# Nanobody side chains at the surface of ribosome-binding factor A

The target was ribosome-binding factor A, a bacterial protein that helps the small ribosomal subunit mature. The site covered part of its β-sheet and the neighbouring helices and loops.

Target sequence: METQRQKKISSLIQKEVANLISADLRRGGSKNLVISVTQARVSPDLSLCKIYLSIFPSKVSSENLSLIQSNAPRIKHDLSGVLKNHLRKVPELAFFLDDSLDYIDSVEDSIQNPDNPIRG

Starting nanobody (VHH): QVQLQESGGGLVQPGGSLRLSCAASGSISSDNDMGWYRQAPGKQREPVAISLSDGSGVYAEPVKGRFTISRDNAQNKVYLQMNSLKPEDTAVYYCWLYDLGTARQSWGQGTQVTVSS

This is the structural model for those sequences.
């Protein structure tokens, strides 16, 4: 359960991390790769933010997740300027692949549904 | 508040062609990615082709050389030309938009594509 403050901070982090990753991809010339930040969830004490990524094509997802994770300190540093009026300390960032389309359906629908063609 | 509306699905024979269209409306940043995902019965939804905001396209391996994505940025529309269709392409095809200004995804309701004799 997220508080209004957690939701606000999560939205700001999601937006800014998405912008930073997108800018890095364009600057590096990575034309065969799409990375989307699909969700950010900050912890209740605001010390950690889990960031979920969709990486396409999937065959390069583990490699690119590892590269983004290794770059987390730079991303955190770049966030500090954007978040300075909202937080005294930027949370630690943890990055995960978003394969959550199935897990979201499983939580909402307690039935064993291996693939739901309608997803919101 | 983005609305996506797909069209162009249907029934086609193997080797045939279809062109999917998707129109986006609502409050959309000028910097956005648009594309297509699909979901076959019993499978997870998977990306098919995505047109980046700079116009370049990224394709799933099974569709390379057969499918072509294009977009009209002035009208916020994306198109998927599907040639040399195979029974394995049978799925519900979903239009997808990722707004780089807000980092929010939007999904269409889907359009059925069926490739069968």

All structures and binding effects were computed rather than measured. Numbering is sequential along each chain, with no antibody scheme, and residues belong to the binder unless marked as the target's.

In the starting model, framework P47 and A60 and CDR2 residues I50 and V58 gathered around target F56. CDR3 reached target Q14, S36 and V37, while D31 and E61 formed salt bridges with target R26 and K59, respectively. Each step applied one or two swaps to the template, the best design up to that point.

## CDR2 and the edge of CDR3

In step 1, L52→V + R104→Q appeared to boost predicted binding, and both swaps entered the template. In CDR2, L52 had rested against target V34, which the shorter valine only grazed. In CDR3, R104 had hydrogen-bonded to target S11, whereas glutamine just brushed target Q14. These lighter contacts did not explain the gain, and neither swap was tested alone.

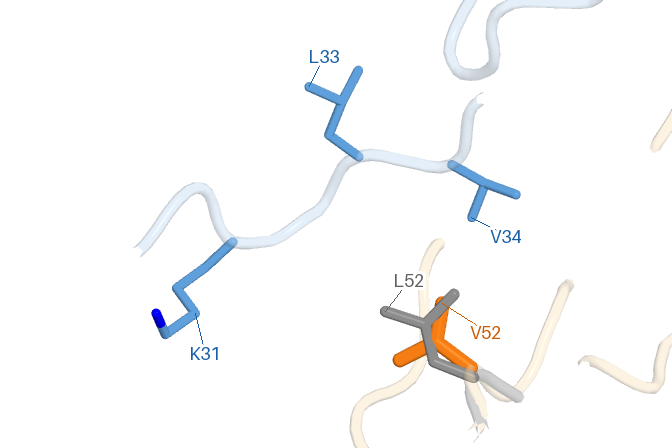
L52→V is shown near target K31, L33 and V34, with the old side chain gray, the new one orange and target residues blue. Dashes in these pictures mark polar contacts in a single prediction; only those that persist from model to model count as bonds in the text.

The computed outcome of step 2, V58→E + Y59→W, was a large loss of engagement. V58 had nestled among target N32, V34, F56 and P57, with Y59 at the fringe of target F56. The variant could not be placed reliably. A charge on this largely nonpolar patch may have been costly, although the bulky tryptophan could also have contributed.

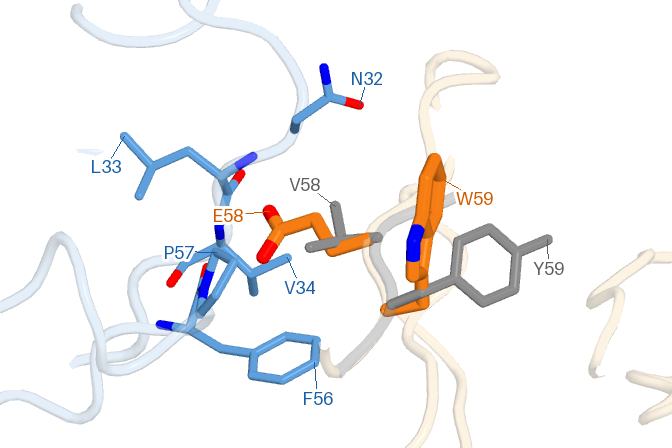
V58→E + Y59→W is overlaid on the earlier pose beside target N32, V34, F56 and P57.

For step 3, I50→F, the takeaway was that modelled binding deteriorated. Phenylalanine met target V34 and F56 as isoleucine had, but the pose shifted and W96 came against target V34. The ring may have been too large for the original arrangement, even though its chemistry matched the patch.

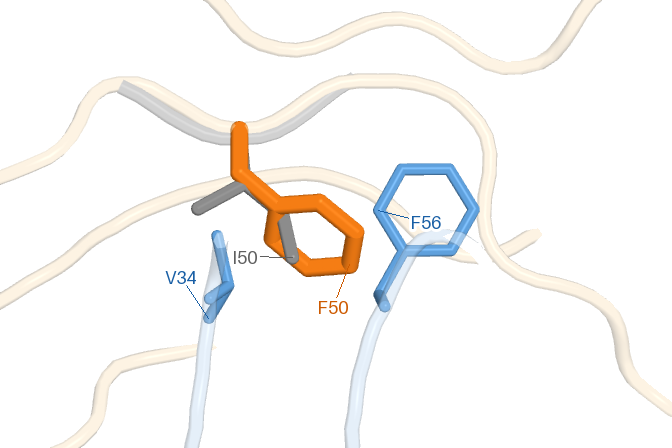
I50→F is shown with target V34 and F56, the old binder overlaid on the new pose.

Predicted affinity after step 4, Y59→S, stood below that of the template. Both side chains made only marginal contact with target F56, yet the binder moved. The tyrosine may have supported the shape of CDR2, since direct contacts offered little explanation.

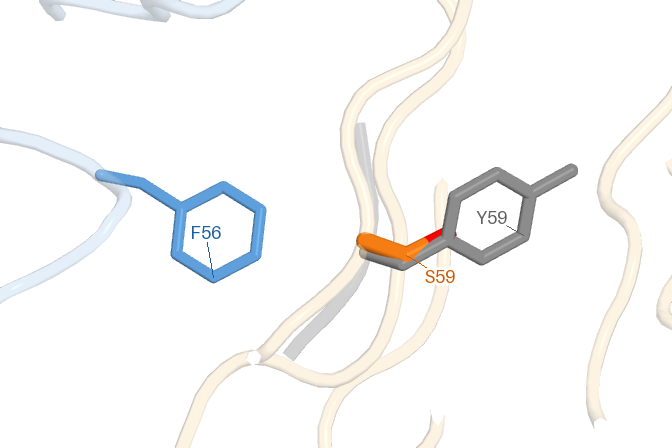
Y59→S is shown beside target F56.

## CDR3 between helix and strand

Step 5, A103→F + Q105→L, appeared to compromise predicted binding severely. A103 had sat against Q14 on a target helix and hydrogen-bonded to it through the binder's backbone, while Q105 had skimmed target T38. No dependable pose emerged. Crowding by the phenyl ring was plausible but could not be separated from the effect of leucine.

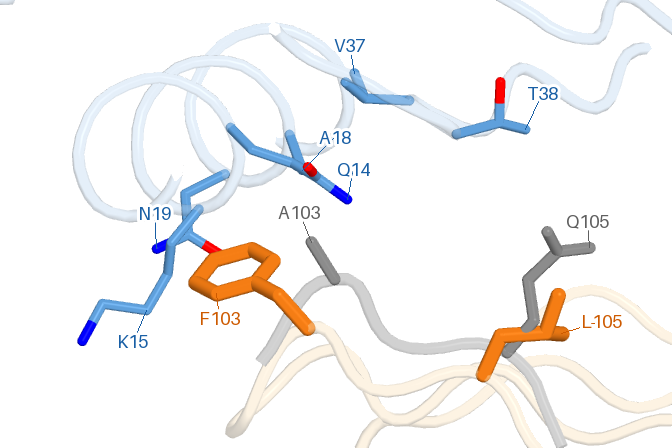
A103→F + Q105→L is overlaid on the earlier pose near target Q14, A18, V37 and T38.

The modelled result of step 6, A103→N, was a large loss, and the binder's placement became uncertain. This swap isolated position 103. Asparagine can form the same backbone hydrogen bond as alanine, so its larger, polar side chain probably hindered the close approach to target Q14.

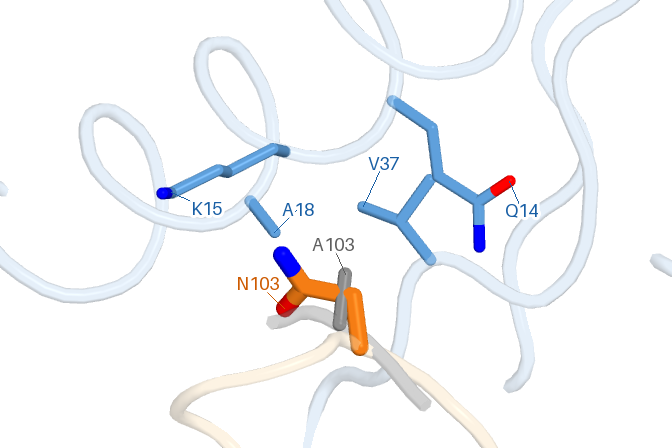
A103→N is shown with target Q14, K15, A18 and V37.

The finding for step 7, A103→L + Q104→S, was that predicted binding fell sharply. A103 had lain snugly against target Q14, with Q104 only just reaching it, and the variant had no trustworthy pose. Leucine is nonpolar like alanine, which pointed to size as the problem, though serine may have shared the blame.

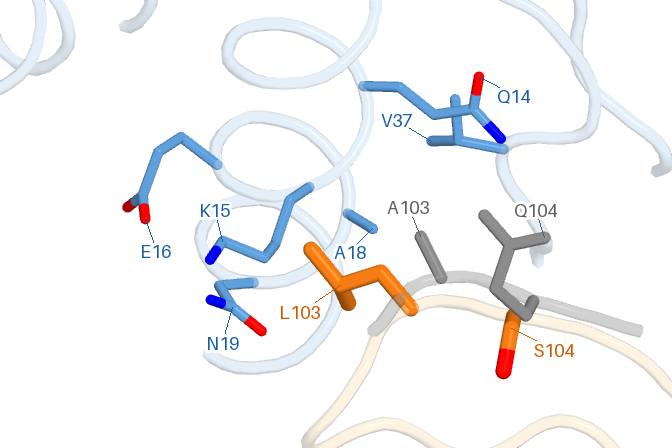
A103→L + Q104→S is overlaid on the earlier pose near target Q14, K15, A18 and V37.

Computed affinity after step 8, Y98→N, stood far below the template's. Tyrosine had leaned on target S36 and hydrogen-bonded to the backbone of target V37. Asparagine offered only a hydrogen bond to target S36, apparently a poor replacement for the ring's surface and reach.

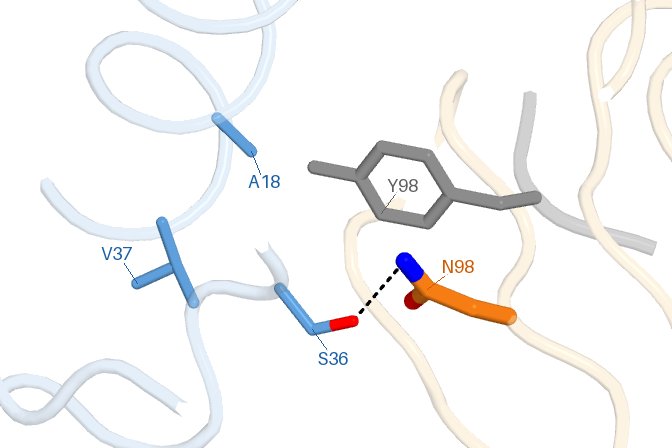
Y98→N is shown with target A18, S36 and V37.

## The three loops across the site

In step 9, D33→N appeared to strengthen predicted binding and joined V52 and Q104 in the template. This CDR1 position made only glancing contact with target V34 before and after. Removing a charge beside a nonpolar surface, with little change in shape, may have lowered the cost of shedding water, but no new contact accounted for the gain.

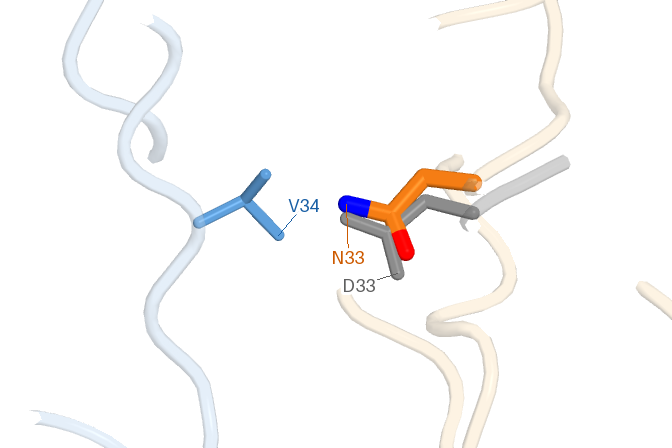
D33→N is shown beside target V34.

The predicted outcome of step 10, A103→Q, was a steep loss of engagement. Alanine's close fit against target Q14 gave way to an unresolved pose. Even a flexible side chain seemed too large for the space beside the helix.

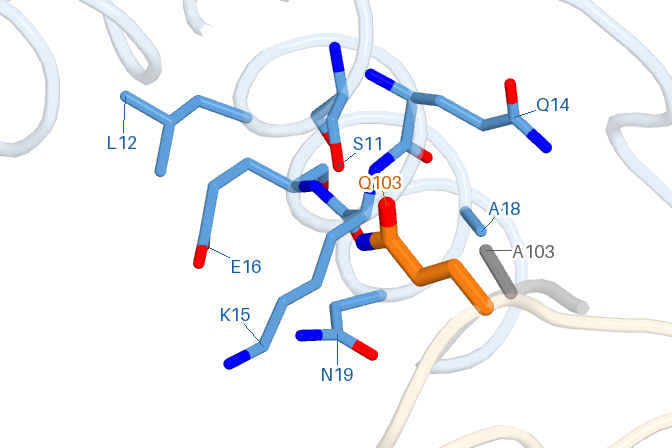
A103→Q is overlaid on the earlier pose near target S11, Q14, K15 and A18.

For step 11, Y59→L + Y98→W, the takeaway was that modelled binding deteriorated greatly. Y59 had brushed target F56 and Y98 had engaged target S36 and V37, but the variant's contacts could not be assigned reliably. Tryptophan is bulkier than tyrosine and lacks its hydroxyl, so aromatic character alone may not have sufficed at 98. Losing Y59 could also have mattered.

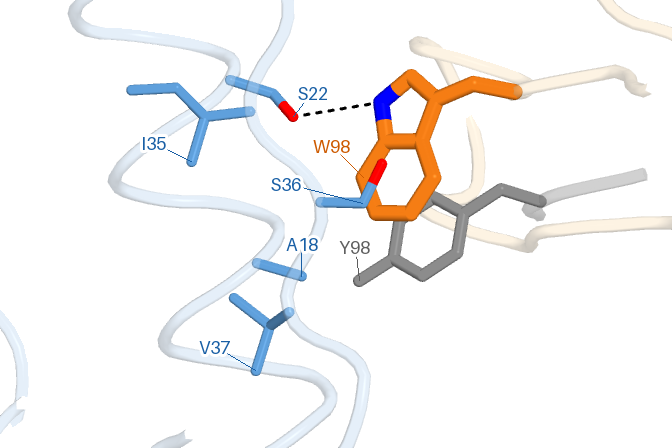
Y98→W is shown with target A18, S22, S36 and V37.

Expected affinity after step 12, Y59→I + L100→H, lay far below that of the template. In CDR3, L100 had loosely bordered target N19, S22 and R26, and histidine settled against target S22. Position 59 stayed at the margin of target F56. As the pose shifted, D31 gained a hydrogen bond to target S22, V58 met target L33, and K64 left the like-charged target K59. These seemingly helpful changes left the loss unexplained.

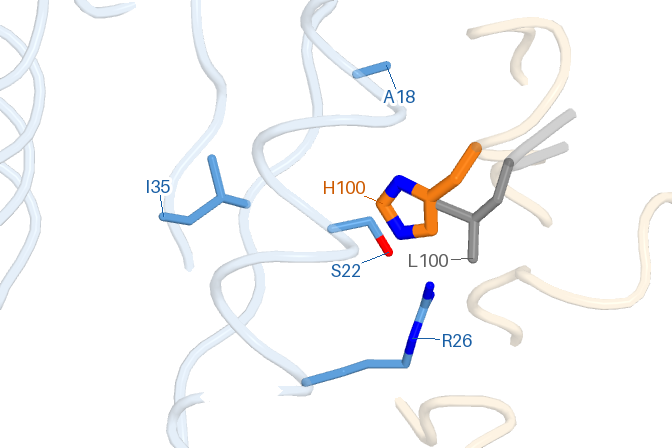
L100→H is shown with target A18, S22, R26 and I35.

Step 13, I50→F + Y98→D, appeared to weaken predicted binding drastically. The binder adopted a different pose, with F50 still against target V34 and F56. Aspartate hydrogen-bonded to target S22 in place of tyrosine's contacts with target S36 and V37. Both swaps probably contributed, given the earlier losses at each position.

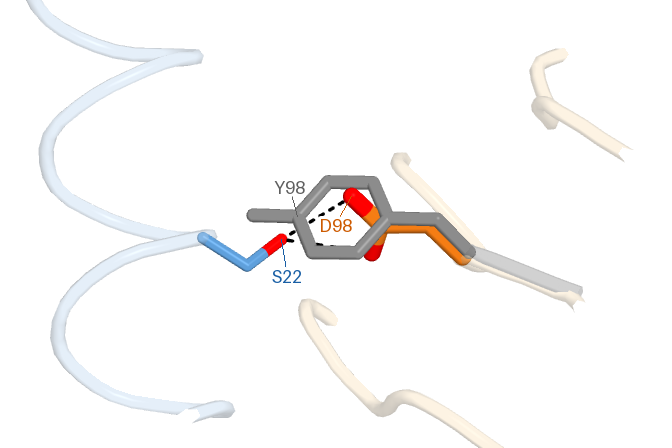
Y98→D is shown with target S22, the old binder overlaid on the new pose.

## The CDR2 face and the adjoining target helix

The computed outcome of step 14, S53→N, was essentially no change, and the template was kept. S53 had hydrogen-bonded to target R26 in the starting design but only grazed it in the template. Asparagine made no persistent target contact, suggesting that little depended on this interaction.

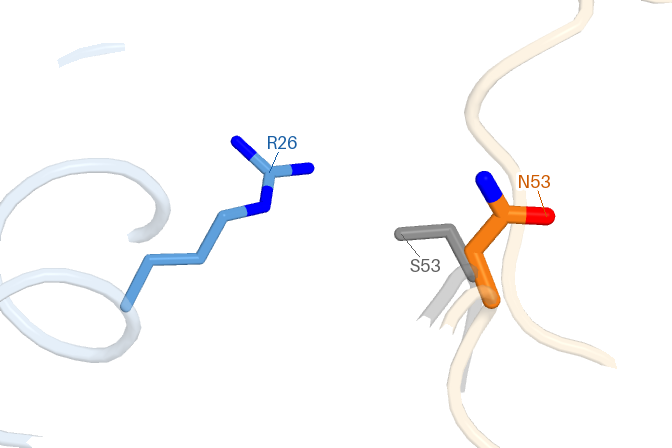
S53→N is shown beside target R26.

The finding for step 15, I50→L + A103→Y, was that predicted binding dropped steeply. Leucine retained contact with target V34 and F56. Tyrosine lay against target A18 and N19, hydrogen-bonding to the latter, and the shifted pose brought V58 onto target P57. The hold of position 103 on target Q14 was lost, consistent with a size limit there, although leucine's share was unknown.

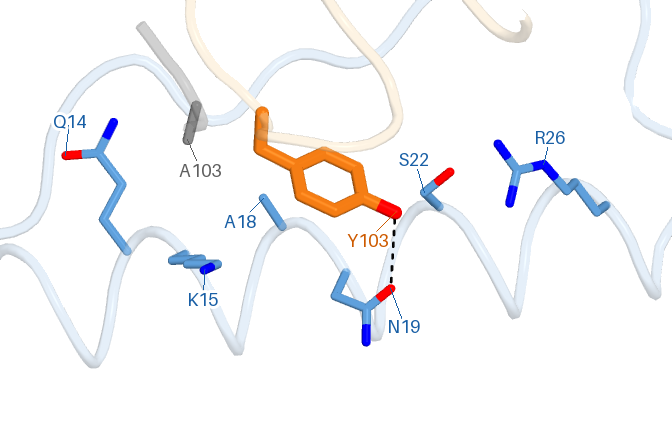
A103→Y is shown with target Q14, A18, N19 and S22.

Predicted affinity after step 16, V58→I, stood about level with the template's, and valine was retained. Isoleucine kept the contacts with target N32, V34 and F56 and added target L33. The patch seemed to accept a slightly larger aliphatic side chain without rewarding it.

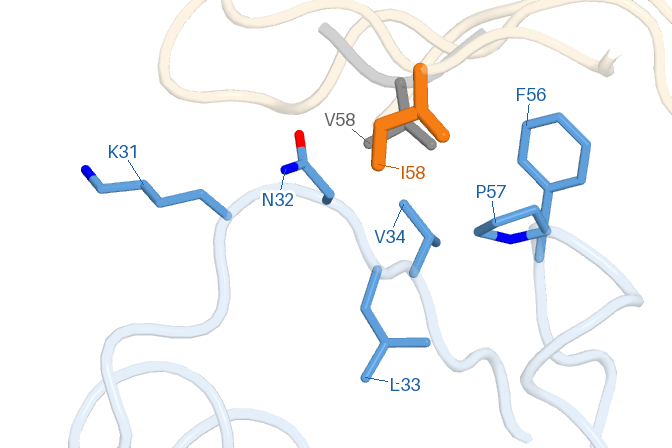
V58→I is shown with target N32, L33, V34 and F56.

## The whole interface

The best design came from step 9 and carried D33→N + L52→V + R104→Q. Its predicted binding was far better than that of the starting nanobody, and its interface was modelled with confidence.

Final sequence: QVQLQESGGGLVQPGGSLRLSCAASGSISSDNNMGWYRQAPGKQREPVAISVSDGSGVYAEPVKGRFTISRDNAQNKVYLQMNSLKPEDTAVYYCWLYDLGTAQQSWGQGTQVTVSS

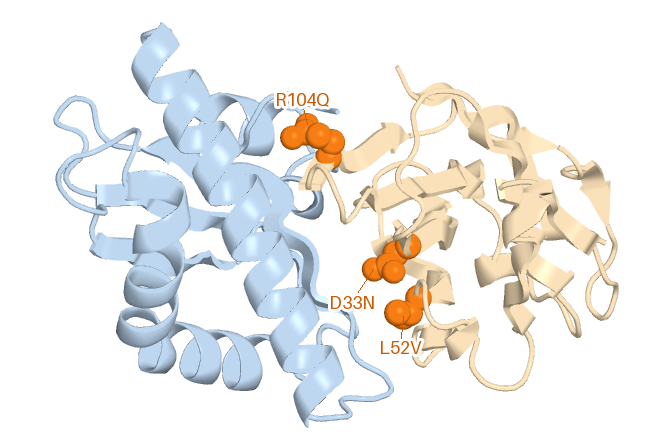
The final complex is shown with the target pale blue, the binder pale orange and the side chains changed from the start as orange spheres.

The predictions favored a nonpolar face over target V34 and F56, with isoleucine rather than phenylalanine at 50 and valine or isoleucine at 58, flanked by P47 and A60. In CDR3, they favored tyrosine at 98 for target S36 and the backbone of target V37, and alanine at 103 for a close approach to target Q14. Further contacts, never varied, came from framework Y37, Q44 and R45 at target L101 and D102, and from the acidic D31 and E61 opposite target R26 and K59.

The predicted gains arose at lightly contacting positions, from neutral asparagine at 33 and from valine at 52 together with glutamine at 104. The models argued against enlarging A103, replacing Y98 or trimming Y59 to serine and, less certainly, against a charge at 58. They favored preserving the close fit of the central residues over adding contacts that displaced the binder.